Edits to a minibinder against a DUF2293 domain-containing protein

The target was a DUF2293 domain-containing protein from Hyphomicrobiales, possibly a single domain of it.

Target sequence: MAAVLRVLAPRLPDYEAGVVVDRAMDSRGLHRAHPGEAAWLALVAYVRHVLTDYDELLADGYDPESARFFVLDSMNEALAAWGVRRKVVEDGTSTP

Starting binder sequence: MSSSEKALLEIYKLVQNADNMTEEELEALMAEIFRQAKKADKETRKIYFELYYIAFKALRKKQ

The two are predicted to dock like this:
Amino acid sequence: MAAVLRVLAPRLPDYEAGVVVDRAMDSRGLHRAHPGEAAWLALVAYVRHVLTDYDELLADGYDPESARFFVLDSMNEALAAWGVRRKVVEDGTSTP
Amino acid sequence: MSSSEKALLEIYKLVQNADNMTEEELEALMAEIFRQAKKADKETRKIYFELYYIAFKALRKKQ
Repeated sequence: MAAVLRVLAPRLPDYEAGVVVDRAMDSRGLHRAHPGEAAWLALVAYVRHVLTDYDELLADGYDPESARFFVLDSMNEALAAWGVRRKVVEDGTSTP
Repeated sequence: MSSSEKALLEIYKLVQNADNMTEEELEALMAEIFRQAKKADKETRKIYFELYYIAFKALRKKQ
């Protein structure tokens, strides 16, 4: 995972890359994804849960669709700063 | 003033009166804010996010 993550996010600091990997290793559910997609999902989860107010919005009672939408800009700003070419887009389907 | 600027001003005025709105009115206001935020540029979405939060807090007071 770490090597693929470095290719995906060239400017992600090594410290944060370690946190992303550690969080992914403590998570189940990534075992079904290809290595590149697993790295993407791990990075997205890190950004959403650690670097945005997403969890606080849910705890306040926000609808999950609204919470996901209102944090998208913050997520994509962080990803872009790390050189990630892929963006998180609004997802109207259920995602955990 | 552009139509997007007019919409933002109208929503801003409504949100300033949120404590006097009914639960149904607040839900409609939040839905309108969300609809407008989806169409807005990045900086305007930040403002809609703040307005949505204020309306939401007012709604929770009425439980």

All structures and outcomes described here were predicted by a model, and none was measured in an experiment.

1. A37S/K38E/Y52R, made on the starting binder, was strongly disfavored by the calculation. In the parent, A37 on helix 2 lay against target F69 and F70, K38 formed salt bridges with target E65 and E90, and Y52 on helix 3 met target Y62, S66 and F70. The variant had no reliable placement. Glutamate facing acidic residues plausibly caused repulsion, though the other edits could also have contributed.

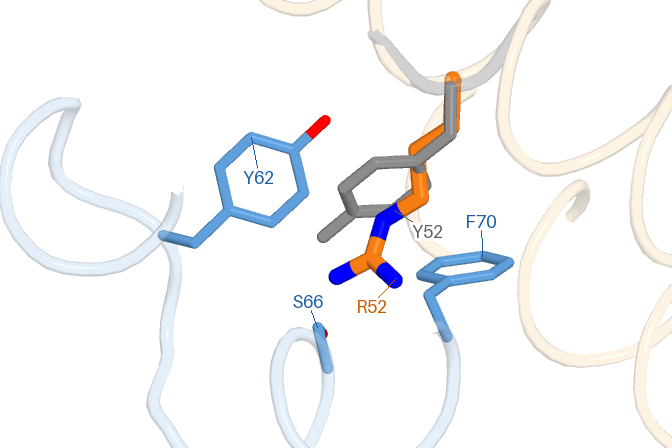
Y52R overlaid on the parent's pose near target Y62, S66 and F70, with the old side chain gray, the new one orange and target residues blue. Each close-up shows one of several predicted models, with close polar atoms joined by dashes; the text goes by what most predictions agree on, which may be fewer bonds.

2. With F56L/R60K, near the end of helix 3, the modelled interaction got stronger. Binder F56 had rested on target D60, G61 and Y62, while the smaller leucine kept G61 and Y62. Binder K60, like the arginine before it, only grazed target D60 and G61. These contacts did not explain the gain. Both edits were carried forward in the new parent.

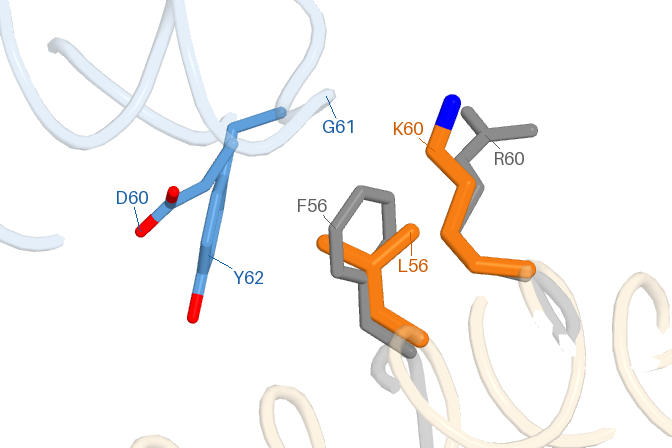
F56L/R60K beside target D60, G61 and Y62.

3. F34M/A37I, both on helix 2, left the design much less likely to bind, by the model. The binder's F34 ring had covered target E65, S66, F69 and F70, with A37 also against the two phenylalanines. No dependable complex emerged. Isoleucine may have been too bulky for the alanine's space, and flexible methionine may have been a poor substitute for a flat ring.

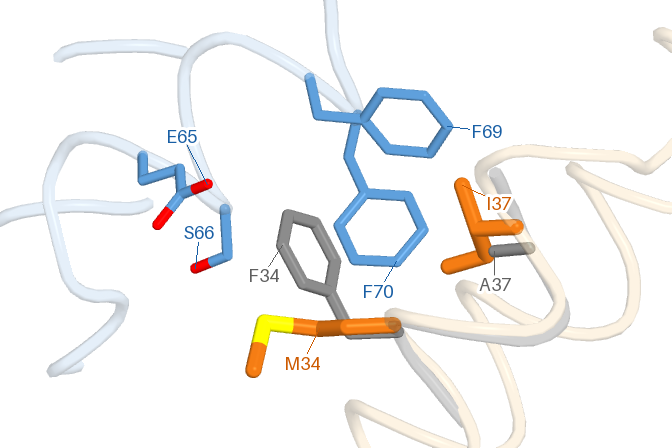
F34M/A37I superimposed on the parent's pose, with target E65, S66, F69 and F70.

4. The calculation heavily disfavored A37P/R45K. In the parent, A37 touched target F69 and F70, while R45 on helix 3 lay along target F69 and paired with D73. The variant's position on the target was unresolved. Proline probably disturbed helix 2, since it cannot donate a backbone hydrogen bond. Lysine kept the positive charge but lacked arginine's flat end group, which suits both rings and carboxylates.

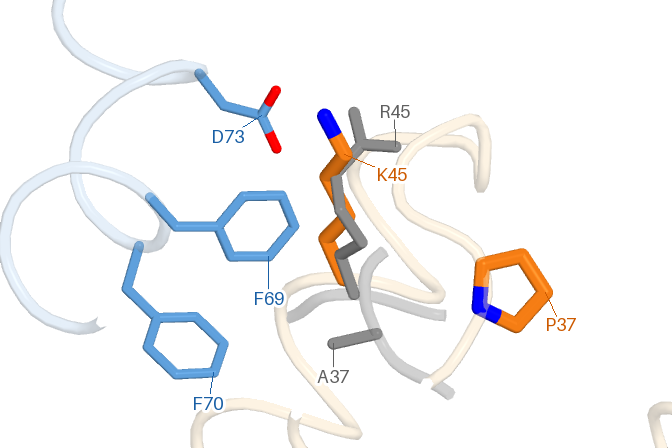
A37P/R45K laid over the parent's pose near target F69, F70 and D73.

5. K42R/Y52M/Y53L, all on helix 3, made the modelled interaction much weaker. Binder K42 had touched target D73 and formed a salt bridge with E77. Binder Y52 and Y53 had both leaned on target Y62, with Y52 also reaching S66 and F70. The model could not place the variant with confidence. Because arginine preserved the charge, losing both tyrosines seemed the likelier cause.

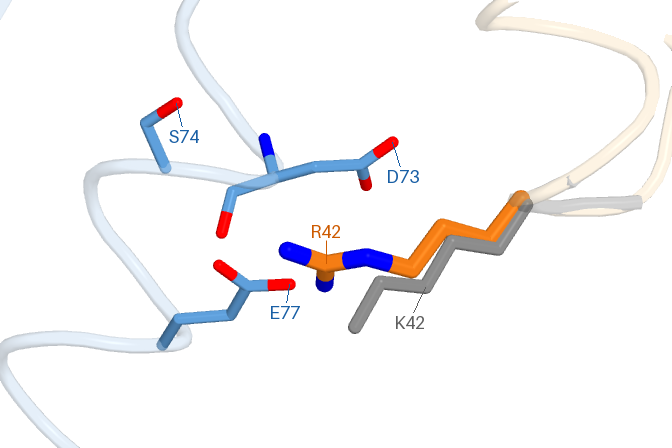
K42R overlaid on the parent's pose beside target D73, S74 and E77.

6. By the model, F34A/F49V/L56V was far less likely to bind than the parent. Binder F34 had covered the target patch around F69, F49 on helix 3 had sat among target L57, Y62 and F70, and L56 had met target G61 and Y62. Every edit shortened a hydrophobic side chain, and no convincing arrangement remained. The combined loss of buried surface was a reasonable explanation.

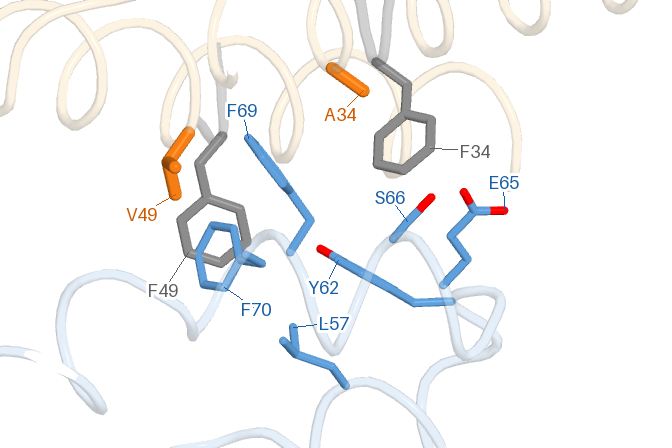
F34A/F49V with target L57, Y62, E65, S66, F69 and F70.

7. For F49Y/Y53E, the modelled interaction weakened sharply. The parent's F49 had contacted target L57, Y62 and F70, and its Y53 had contacted target Y62, but the variant's contacts could not be trusted. The added hydroxyl at binder position 49 may have lacked room, and glutamate at 53 may have been repelled by nearby target D60.

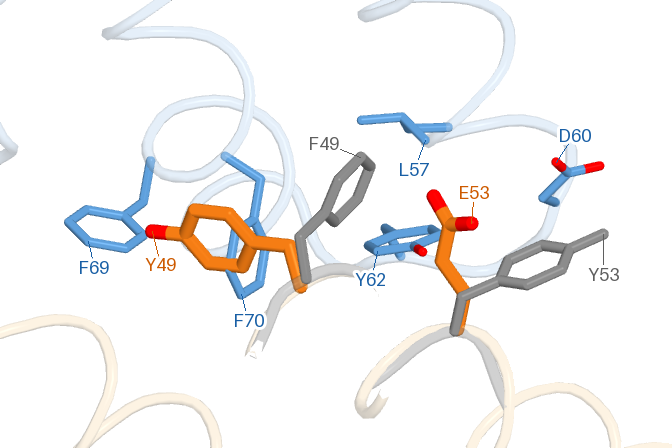
F49Y/Y53E superimposed on the parent's pose among target L57, D60, Y62, F69 and F70.

8. A37S/K57Y was disfavored by a wide margin in the calculation. Binder A37 had nestled against target F69 and F70, whereas K57 on helix 3 had made no lasting contact. The variant found no well-defined position. A polar hydroxyl against the target's rings was the more direct suspect, although removing a positive charge near an acidic surface could also have mattered.

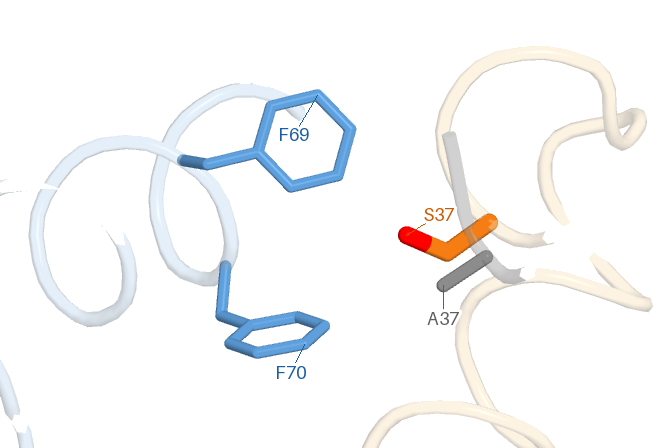
A37S next to target F69 and F70.

9. K42R/F49K/L56I was strongly favored by the calculation. Binder K49 kept the phenylalanine's contacts with target L57, Y62 and F70, and added a salt bridge to D53 and a backbone hydrogen bond with Y62. Lysine plausibly suited this site because its hydrocarbon stem could cross the hydrophobic patch and deliver a charge beyond it, though no edit was isolated. Binder R42 retained the salt bridge to target E77, and I56 still met target G61 and Y62. Elsewhere, binder Y52 gained a hydrogen bond to target D63, Y53 reached target D60, K38 settled against target E90, and F34 lost touch with target F70. This variant became the parent.

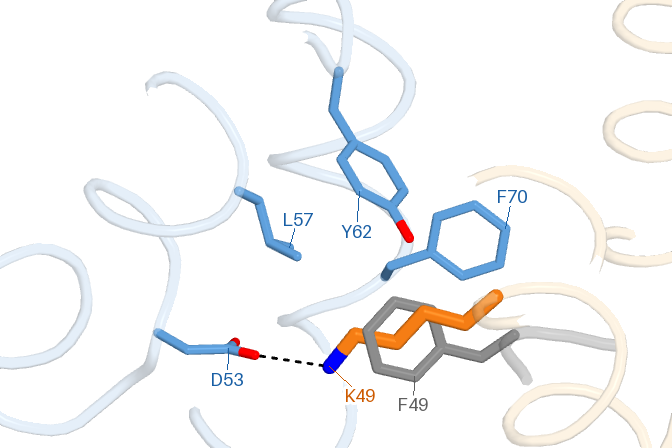
F49K among target D53, L57, Y62 and F70.

10. F34L/Y52Q/Y53K left the modelled interaction about unchanged. Binder L34 touched target E65, S66 and F69, as phenylalanine had. Q52 kept target Y62 and hydrogen-bonded to S66 instead of D63, but gave up F70, which binder Y48 picked up. Binder K53 turned the tyrosine's contact with target D60 into a salt bridge and added a backbone hydrogen bond with Y62, while binder K49 stopped resting on that ring. The polar gains may have offset the lost packing. The parent was retained.

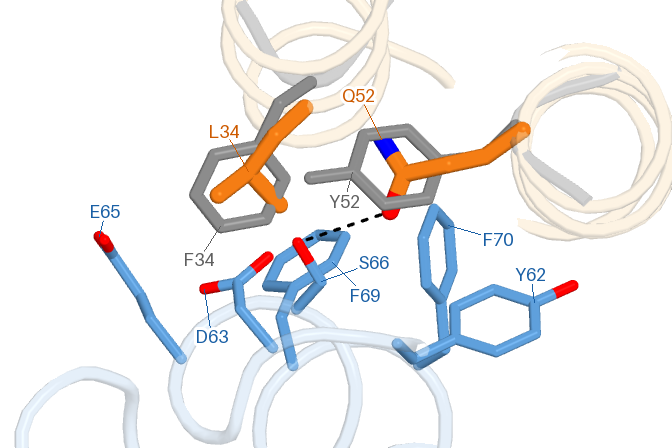
F34L/Y52Q with target Y62, D63, E65, S66, F69 and F70.

11. The model made F34W/A37G/R42K much less likely to bind. Binder W34 kept the phenylalanine's contacts with target E65, S66 and F69, and K42 kept the arginine's with target D73 and E77. The clearest change was at binder G37, which lost target F70 and only brushed F69. Removing the methyl group probably left a gap and loosened helix 2, although the other edits could not be excluded.

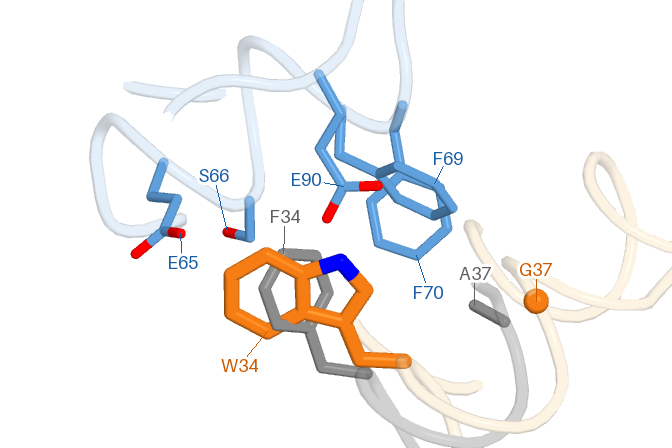
F34W/A37G near target E65, S66, F69, F70 and E90.

12. F34Y/R42Y/Y53I gave a far weaker modelled interaction. Binder Y34 held the old contacts and added a hydrogen bond to target E65, while I53 stayed against target D60 and Y62. Binder Y42 still touched target D73 but lost the salt bridge to E77. In addition, binder Y52 gained a hydrogen bond to target S66, and K49 no longer lay against target Y62. The new hydrogen bonds may have been worth less than the lost charge pair.

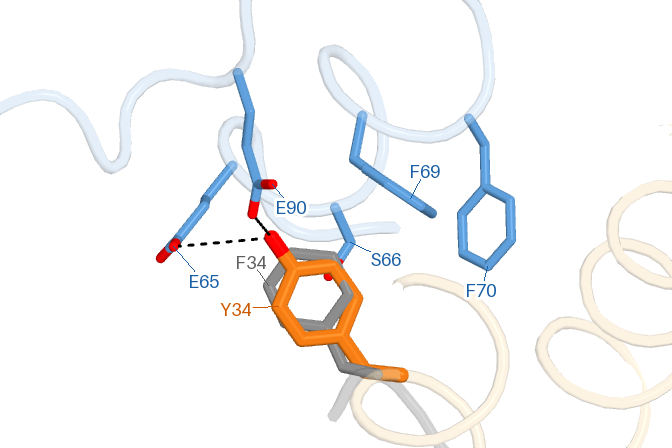
F34Y beside target E65, S66, F69, F70 and E90.

13. The calculation strongly disfavored F34Y/A37M/R45F. The parent's F34, A37 and R45 had all gathered around target F69, with R45 also paired to target D73. No trustworthy complex was predicted for the variant. Methionine may have crowded the space that alanine filled, and phenylalanine at binder position 45 could not supply a salt bridge.

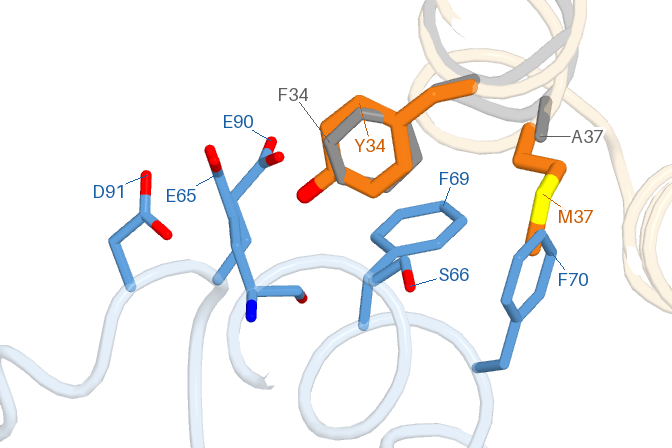
F34Y/A37M laid over the parent's pose near target E65, S66, F69, F70, E90 and D91.

14. With Y52M/I56Q, the design was much less likely to bind, by the model. Binder M52 kept target Y62 and F70 but lost the tyrosine's contact with S66 and hydrogen bond to D63. Binder Q56 stayed on target G61 and Y62 and hydrogen-bonded to the D60 backbone, while binder K60 lost its own bond to that backbone. Binder Y53 gained a backbone hydrogen bond with target Y62, and K38 lost its packing against target E90. The missing polar group at position 52 plausibly mattered, since glutamine had been tolerated there in variant 10, but position 56 had also become less hydrophobic.

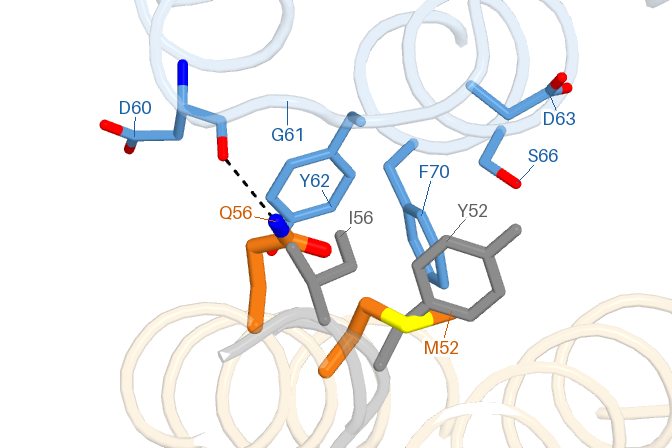
Y52M/I56Q with target D60, G61, Y62, D63, S66 and F70.

15. R45Q/K49Y/Y52R greatly weakened the modelled interaction. In the parent, R45 and K49 formed salt bridges with target D73 and D53, respectively, and Y52 spanned target Y62, D63, S66 and F70. The variant could not be placed reliably. Neutralizing both charges was a likely cause, and an arginine at binder position 52 apparently did not compensate.

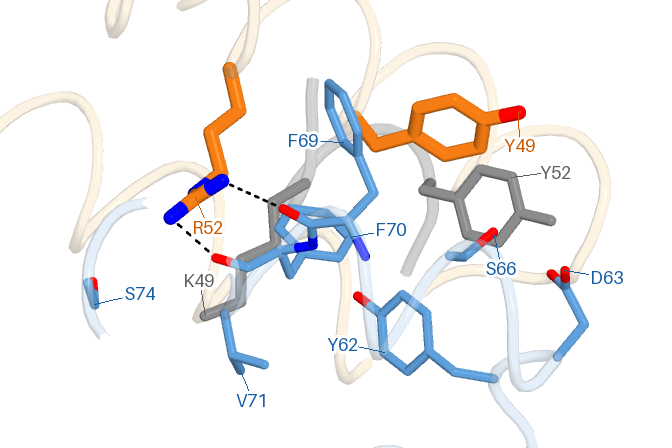
K49Y/Y52R near target Y62, D63, S66, F69 and F70.

16. F34S/R42Y/K49Y was heavily disfavored by the calculation. Binder F34 had covered target E65, S66 and F69, while R42 and K49 had paired with target E77 and D53. How the variant would sit remained uncertain. Serine offered little hydrophobic surface and neither tyrosine carried a positive charge, so packing and electrostatic attraction probably both suffered.

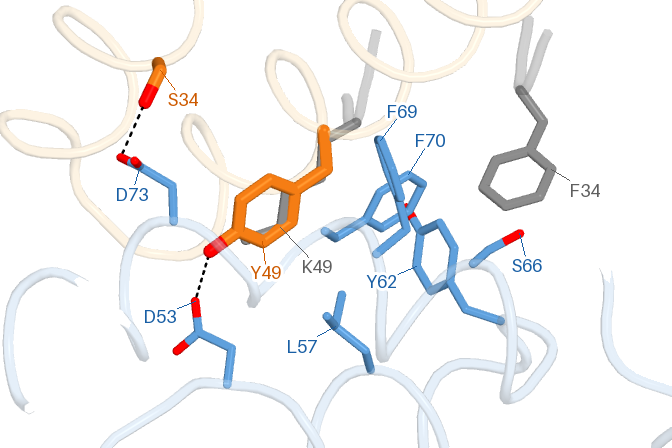
F34S/K49Y among target D53, L57, Y62, S66, F69, F70 and D73.

17. After R45Y/Y53V/K60E, the modelled interaction was much weaker. Binder R45 had engaged target F69 and D73, Y53 had rested on target D60 and Y62, and K60 had hydrogen-bonded to the target's D60 backbone. The model gave no clear binding arrangement. Removing positive charges and adding a negative one likely worked against this acidic surface, and valine may have been too short to replace the ring.

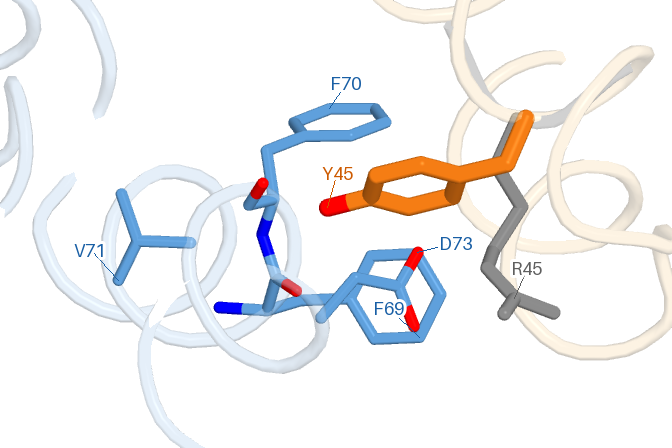
R45Y superimposed on the parent's pose beside target F69, F70, V71 and D73.

The best design overall was variant 9, which differed from the start by K42R/F49K/F56I/R60K. By the model it was far more likely to bind than the starting binder, and its interface was predicted with confidence.

Final binder sequence: MSSSEKALLEIYKLVQNADNMTEEELEALMAEIFRQAKKADRETRKIYKELYYIAIKALKKKQ

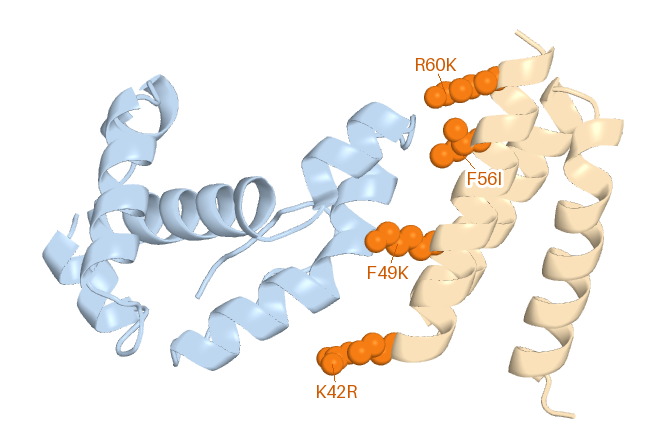
The whole final complex, with the target pale blue, the binder pale orange and the side chains of K42R/F49K/F56I/R60K as orange spheres.

The predictions favored a binder that covered the target's Y62, F69 and F70 rings and met the surrounding acidic residues with positive charges. On binder helix 2, that meant a sizeable hydrophobic residue at 34 (phenylalanine, or leucine in one combination), alanine at 37 against target F69 and F70, and lysine at 38 toward target E65 and E90. On helix 3, it meant a basic residue at 42 for target E77, arginine at 45 for target F69 and D73, and lysine at 49 reaching across the hydrophobic patch to target D53.

Around the target's Y62 loop, the calculation favored a residue at binder position 52 that could both pack and hydrogen-bond, tyrosine or possibly lysine at 53, isoleucine or leucine at 56, and lysine at 60 near the target's D60 backbone. It disfavored variants that replaced binder A37, introduced glutamate at the interface, removed the charge at 42 or 45, or put tyrosine at 49. Because every variant combined edits, these preferences for individual positions remained inferences.